Student: What is the target?

Tutor: A DUF4258 domain-containing protein from Rugosimonospora, possibly just one domain of it.

Student: Here is the target sequence: MRRHRRMVGNIIQERLARLSELSRSELEQQLGLPAEHLVMGEDQRPYLMTSVLMRRPDGSIWAHVYVATGGWDEVEPVIRSAALIR

And the starting nanobody: QVQLVESGGGSVQAGGSLRLSCAASGNIFSFQEVGWFRQGPGKEREGVASILPTFRYPYYTDSVKGRFTISQDNAKNTIYLQMNSLKPEDTAMYFCAGIGRDWYLKSPRERFGYWGRGTQVTVSS

The two are predicted to dock like this:
């Protein structure tokens, strides 16, 4: 369980790092447009990663990332959110 | 709007088997992930098993691996949970739940946007 969740967390962090490299203009072009990526984990299983960029009322841009089959530990799916632009 | 309805619960002696069904009223492929939670008396709700309808890839919590099998029947828009070698610890209300492809429109604190009413499983020693 813990190795699986750590592996999924690394997949999410790689996606967030790529998104953080984009310019404000590039991020704004992707607002509200979900992106799907099939990622092979270290366990040789596919993981469907879906990410979307959303603007908050304060003007910040946030990424929301969900990894399907990332585990249902303690009844929570693996969904992470991070600010990309404040 | 898709609804999830569980059935197949009941009482069984330890070592027995039950098969739960989760019927979707609409297109099961509107879900990114569908699966089962359970909640025993006085316990927190916990995940049991899930499946990706598009890829048919299952996931199981450690306590049920090797005993439970999740599967899907696309023609019936139904997810099954085959529960073998049941133990008294498996006694719980079992809920079918799903994450729609529209999950990002919901609060990050919402775990699953779709839930059934539950079906009781009781395992006696």
């Amino acid at each position: 369980m813990r190795r699986h969740r750590r592996m999924v967390g690394n997949i999410i962090q790689e996606r967030l790092a790529r998104l953080s490299e984009l310019s404000r203009s590039e991020l704004e072009q992707q607002l509200g447009l979900p992106a799907e990526h099939l990622v092979m984990g270290e366990d040789q299983r596919p993981y469907l990663m879906t990410s979307v960029l959303m603007r908050r009322p304060d003007g910040s841009i946030w990424a929301h990332v969900y990894v399907a089959t990332g585990g249902w530990d303690e009844v929570e799916p693996v969904i992470r959110s991070a600010a990309l632009i404040r | 709007q898709v609804q999830l309805v569980e059935s197949g619960g009941g009482s069984v002696q330890a070592g027995g088997s039950l098969r739960l069904s989760c019927a979707a009223s609409g297109n099961i492929f509107s879900f990114q992930e569908v699966g089962w939670f359970r909640q025993g008396p006085g316990k927190e709700r916990e995940g049991v098993a899930s499946i990706l309808p598009t890829f048919r890839y299952p996931y199981y919590t450690d306590s049920v691996k090797g005993r439970f099998t999740i599967s899907q029947d696309n023609a019936k828009n139904t997810i099954y949970l085959q529960m073998n070698s049941l133990k008294p610890e498996d006694t719980a209300m079992y809920f079918c739940a799903g994450i729609g492809r529209d999950w990002y429109l919901k609060s990050p604190r919402e775990r699953f946007g779709y839930w059934g009413r539950g079906t009781q499983v009781t395992v006696s020693s």

Where does it sit?

Tutor: Across several target strands, around Thr50 and Tyr66, and on the loop from Ala68 to Pro77. Numbering is sequential along each chain, not by an antibody scheme. Every structure and binding verdict here comes from computation rather than measurement.

Student: Swaps are always in the binder. Its Ser50, in CDR2, rests on target Trp72. Does Ser50 to Asp strengthen binding?

Tutor: No, predicted binding matches the start. Asp lies against target Gly70 instead, apparently an even trade, so Ser stays.

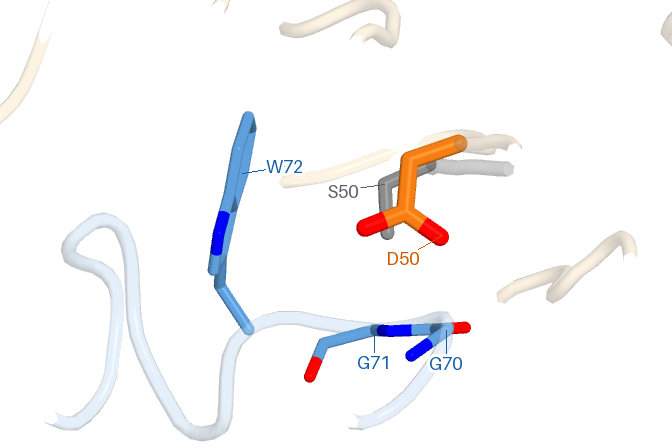
Ser50 to Asp near target Gly70, Gly71 and Trp72, with the old side chain gray, the new one orange and the target blue. Only one of the repeated predictions is pictured each time, with dashes for its possible hydrogen bonds; a bond that most other predictions lack is treated as absent in the text.

Student: Phe55, also in CDR2, lies against target Leu48. How would binding shift with Phe55 to Leu?

Tutor: It would probably not shift. Leu only grazes target Leu38, which suggests the ring contributes little. Phe stays.

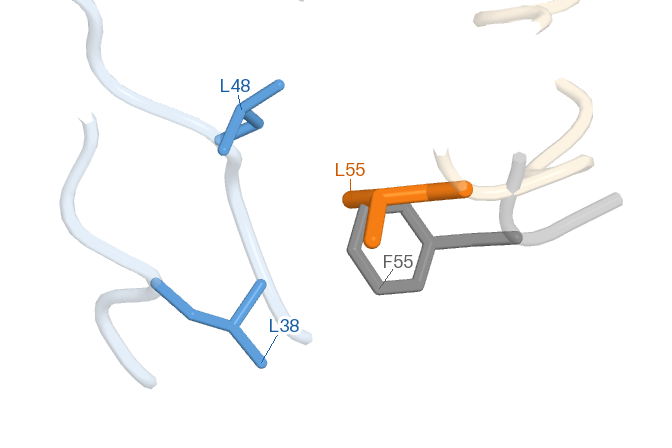
Phe55 to Leu beside target Leu38 and Leu48.

Student: CDR2's Tyr59 touches target Gly71, and CDR3's Ile99 touches target Tyr66 and Pro77. What do Tyr59 to Thr and Ile99 to Leu do together?

Tutor: They loosen the predicted interaction and are dropped. No reliable pose emerges, so I cannot tell whether the lost ring or the altered branching is responsible.

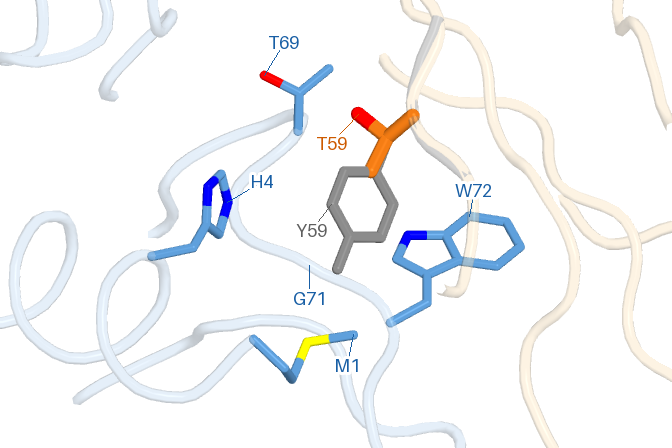
Tyr59 to Thr, overlaid on the earlier pose, near target Thr69, Gly71 and Trp72.

Student: Arg111 in CDR3 just brushes target Pro77. Is the binder improved by Arg111 to Gly?

Tutor: It appears not; predicted binding is unchanged. Gly skims target Pro77 and Ile79, and binder Glu33 loses its hydrogen bond to target Trp72. The long, charged side chain seems dispensable, but the starting design stands.

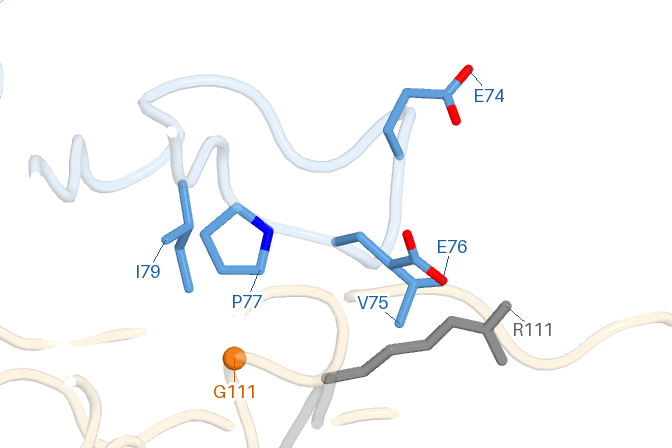
Arg111 to Gly near target Pro77 and Ile79.

Student: Next door, Phe112 packs against target Trp72 and Pro77. Does Phe112 to Trp tend to improve or spoil binding?

Tutor: The prediction is that it improves it, making this the best design so far. Trp hydrogen-bonds to target Glu76, the pose shifts, and binder Glu33 leaves target Trp72. Trp's ring NH, a donor Phe lacks, plausibly explains the gain.

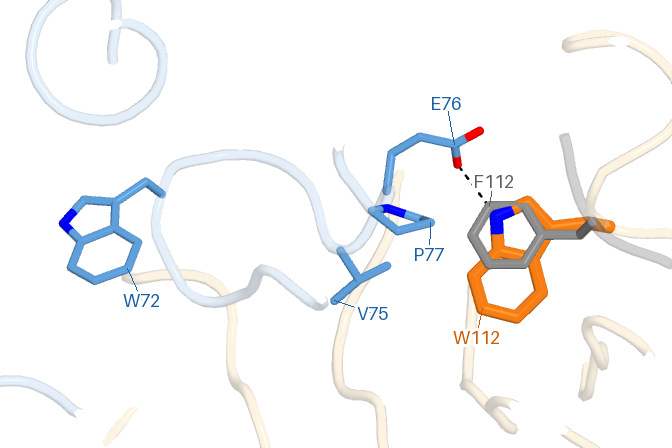
Phe112 to Trp with target Trp72, Val75, Glu76 and Pro77.

Student: Gln32 in CDR1 hydrogen-bonds to target Thr50 and leans on target Tyr66, while Ser50 now touches target Val75. Do Gln32 to Asn and Ser50 to Gln give stronger binding?

Tutor: No, predicted binding weakens sharply, with no trustworthy pose. Asn may fall short of its partner, or Gln may crowd the loop; the variant cannot separate these. Neither is kept.

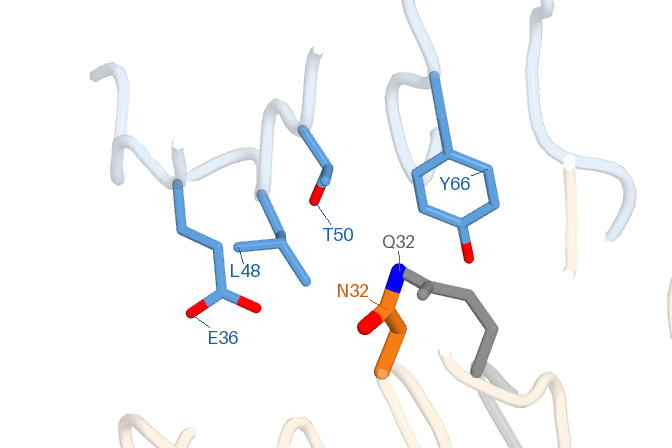
Gln32 to Asn near target Leu48, Thr50 and Tyr66.

Student: How would binding shift with Ser50 to Gly alone, given that Val75 contact?

Tutor: It would likely weaken a great deal, so Ser stays. Gly hardly reaches target Trp72, the pose moves, and binder Glu33 replaces Tyr59 against target Gly70. A small side chain here may help seat the target loop.

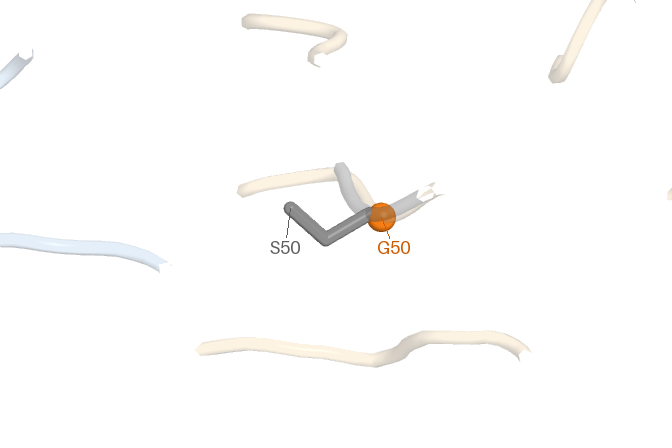
Ser50 to Gly, with the old binder overlaid on the new pose and no target residue close enough to draw.

Student: Tyr104 in CDR3 covers target Val52, Met54 and His64. Say what Tyr104 to His does.

Tutor: It greatly loosens the modelled interaction and is discarded. His retains only Val52. A smaller, more polar ring probably suits this largely hydrophobic patch poorly.

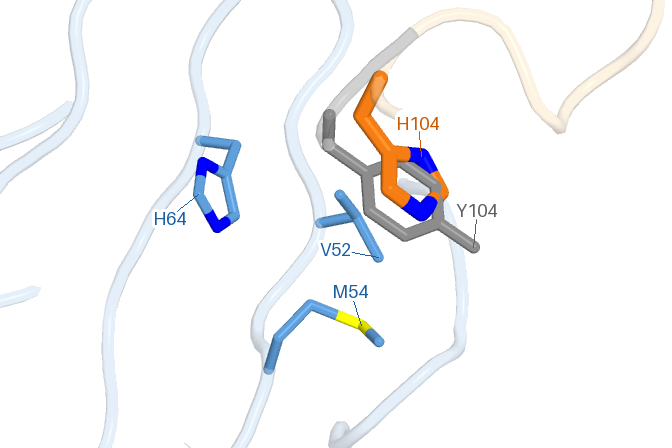
Tyr104 to His with target Val52, Met54 and His64.

Student: With Ser50 on target Val75 and Trp112 bonded to target Glu76, is the binder improved by Ser50 to Leu plus Trp112 to Tyr?

Tutor: It appears not; predicted binding is far worse, and both are dropped. In a shifted pose, Leu meets target Trp72, while Tyr lies on target Val75 and Pro77 without the Glu76 bond. Either the added bulk or the lost bond could be responsible.

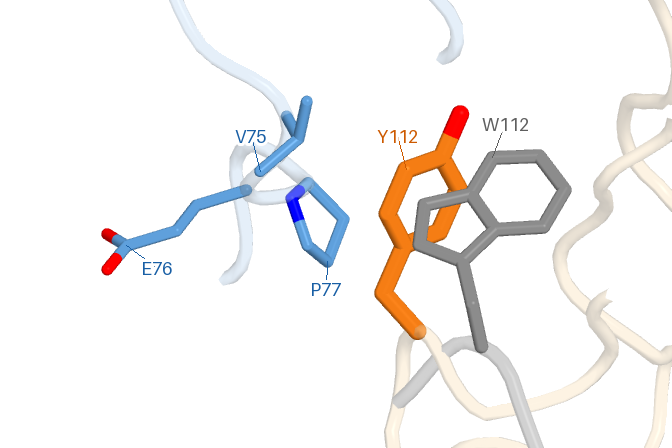
Trp112 to Tyr beside target Val75, Glu76 and Pro77.

Student: Glu33 in CDR1 hydrogen-bonds to target Tyr66, and Arg111 now rests on target Pro77 and Ile79. Do Glu33 to Gln and Arg111 to Val improve or spoil binding?

Tutor: They improve it in the prediction, and the pair joins Trp112 in the best design so far. Gln keeps the Tyr66 bond, touches target Ala68 and bonds to the backbone of target Val75. Val sits on Ile79. As the pose adjusts, binder Ser50 also bonds to that backbone, binder Phe37 meets target Glu76, and binder Pro108 reaches Ile79.

Student: Why might that help?

Tutor: Unlike Glu, Gln can donate a hydrogen bond and brings no negative charge near an acidic loop. Val is a natural hydrophobic partner for Ile. Both are plausible, but neither swap can take the credit alone.

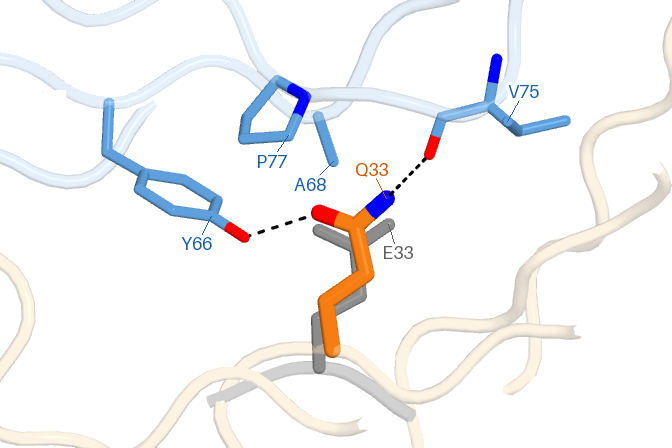
Glu33 to Gln with target Tyr66, Ala68, Val75 and Pro77.

Student: Tyr104 still covers target Val52, Met54 and His64. Does Tyr104 to Thr bring stronger binding?

Tutor: No, predicted binding weakens, so Tyr stays. Thr touches the same residues, but binder Gln32 loses its bond to target Thr50, and binder Pro108 leaves target Ile79. Together with the His variant, this suggests the patch needs a broad ring.

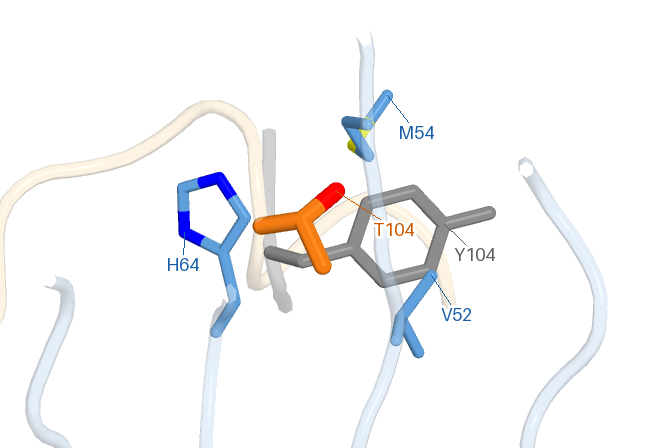
Tyr104 to Thr with target Val52, Met54 and His64.

Student: Val34 in CDR1 and Gly113 in CDR3 have no lasting target contact. How would binding shift with Val34 to Ile and Gly113 to Asp?

Tutor: It would probably not shift. Neither new residue engages the target, which may be why, although binder Asp62 ends up near the similarly charged target Asp73. Neither is adopted.

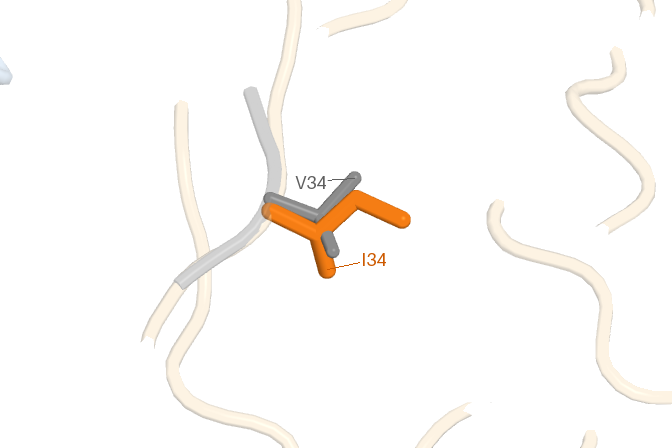
Val34 to Ile, with no target residue close enough to draw.

Student: Ser50 now bonds to the backbone of target Val75. Say what Ser50 to Leu does by itself.

Tutor: It loosens the predicted interaction severely and is rejected. Leu presses on target Gly70 and Trp72, the pose moves, and binder Gln33 also loses its Val75 bond. Leu has no hydroxyl and probably takes too much room. With Gly also costly and Asp tolerated in the starting design, small and polar seems to fit.

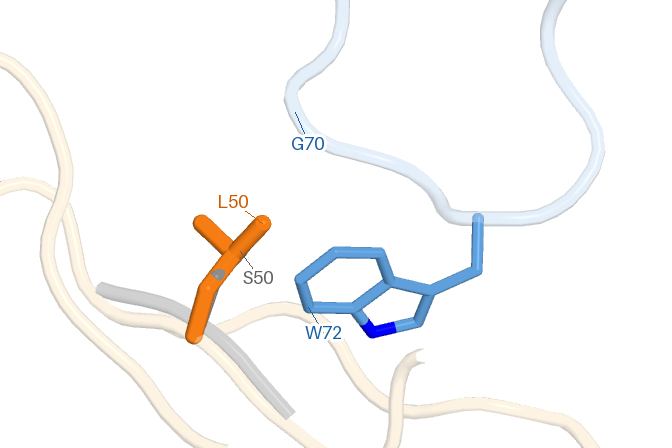
Ser50 to Leu near target Gly70 and Trp72, with the old binder overlaid on the new pose.

Student: CDR3's Trp103 spans target Thr50, Val52, His64, Val65, Tyr66 and Ile79. Trp112 bonds to target Glu76 and packs against it and Pro77. Is the binder improved by changing both to Tyr?

Tutor: It appears not; predicted binding falls steeply and no dependable pose is found. Smaller rings may leave these surfaces poorly covered, though I cannot divide the blame. Both tryptophans stay.

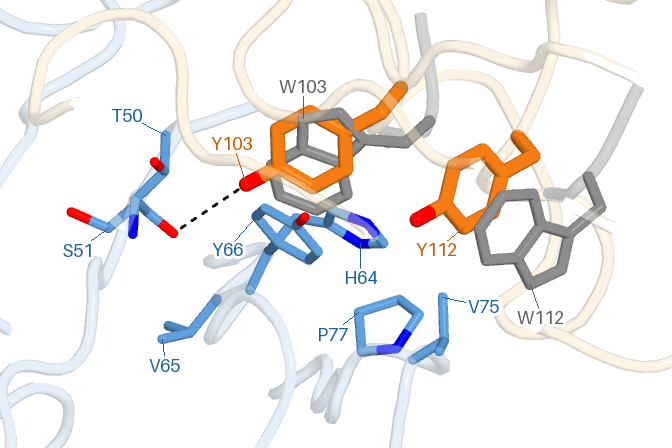
Trp103 to Tyr and Trp112 to Tyr, with target Thr50, His64, Tyr66, Val75 and Pro77.

Student: Phe55 now touches target Leu38 and Leu48. Does Phe55 to Pro improve or spoil binding?

Tutor: Neither, by the prediction. Pro only brushes Leu48, and binder Gln32 loses its bond to target Thr50. As with Leu, the ring seems optional, but Phe is retained.

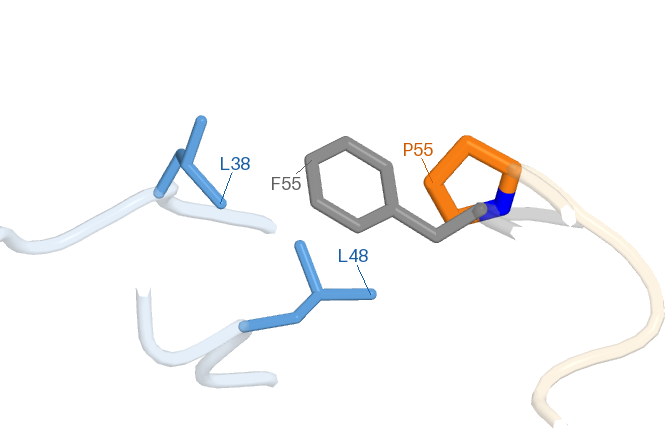
Phe55 to Pro beside target Leu38 and Leu48.

Student: Gln33 bonds to target Tyr66 and the Val75 backbone and touches Ala68. Tyr59 lies on target Ala68 and Thr69. Do Gln33 to Gly and Tyr59 to Asp strengthen binding?

Tutor: No, predicted binding is much weaker, and the pose is too uncertain to read. Gly has no side chain to make those bonds, and Asp puts negative charge near an acidic loop. Either could matter, and both are dropped.

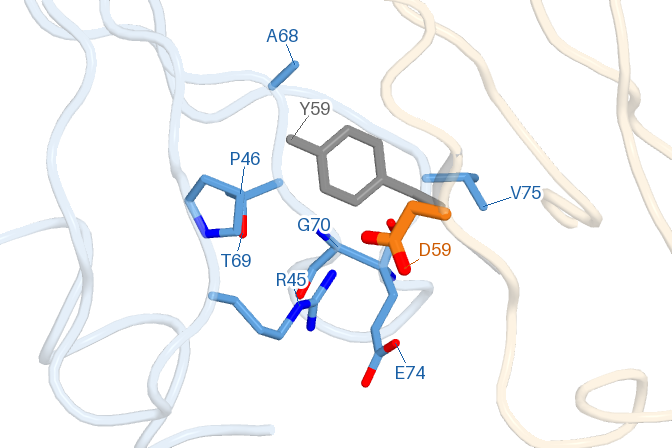
Tyr59 to Asp, overlaid on the earlier pose, near target Ala68, Thr69 and Glu74.

Student: In CDR3, Leu105 makes no steady contact and Pro108 rests on target Ile79. How would binding shift with Leu105 to Val and Pro108 to Leu?

Tutor: It would likely weaken, so neither is kept. Val makes no steady contact either, and Leu meets target His64. Binder Arg101 gains a salt bridge to target Glu36, but binder Ser50 loses its Val75 bond and Trp103 leaves target Val52. Proline's rigidity may help shape CDR3, though the swaps are not separated.

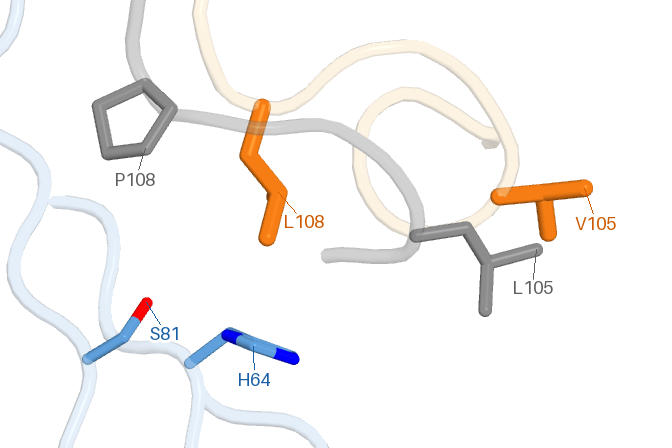
Pro108 to Leu and Leu105 to Val near target His64 and Ser81, with the old binder overlaid on the new pose.

Student: Which design is best overall?

Tutor: The one carrying Glu33 to Gln, Arg111 to Val and Phe112 to Trp. It is predicted to bind far better than the start, with a confidently modelled interface: QVQLVESGGGSVQAGGSLRLSCAASGNIFSFQQVGWFRQGPGKEREGVASILPTFRYPYYTDSVKGRFTISQDNAKNTIYLQMNSLKPEDTAMYFCAGIGRDWYLKSPREVWGYWGRGTQVTVSS

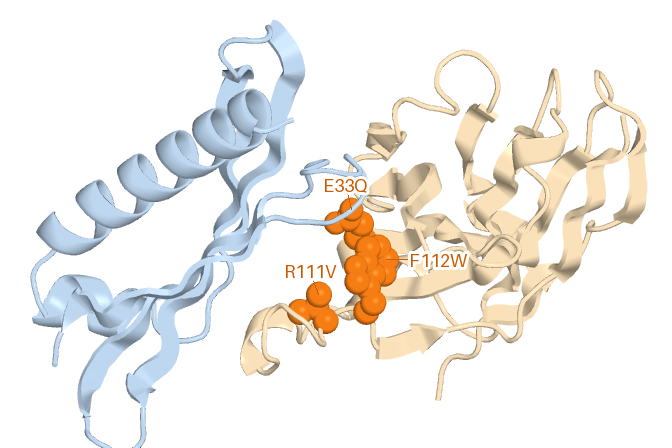
The final complex, target pale blue and binder pale orange, with side chains that differ from the start as orange spheres.

Student: What does this target want from a binder?

Tutor: The predictions favor large aromatics in CDR3: Trp103 across the target strands, Tyr104 over target Val52, Met54 and His64, and Trp112 bonding to target Glu76. They favor a neutral amide at binder position 33 and a small polar residue at 50, both bonding to the backbone of target Val75, with compact hydrophobic residues at 108 and 111 against target Ile79. Binder Gln32, Tyr59 and Ile99 also line the interface, while position 55 is forgiving.

They argue against Gly or Leu at 50 and smaller side chains at 104. The evidence for positions 32, 33, 59, 99, 103 and 108, and for Val111, comes only from paired swaps, so those preferences are less certain.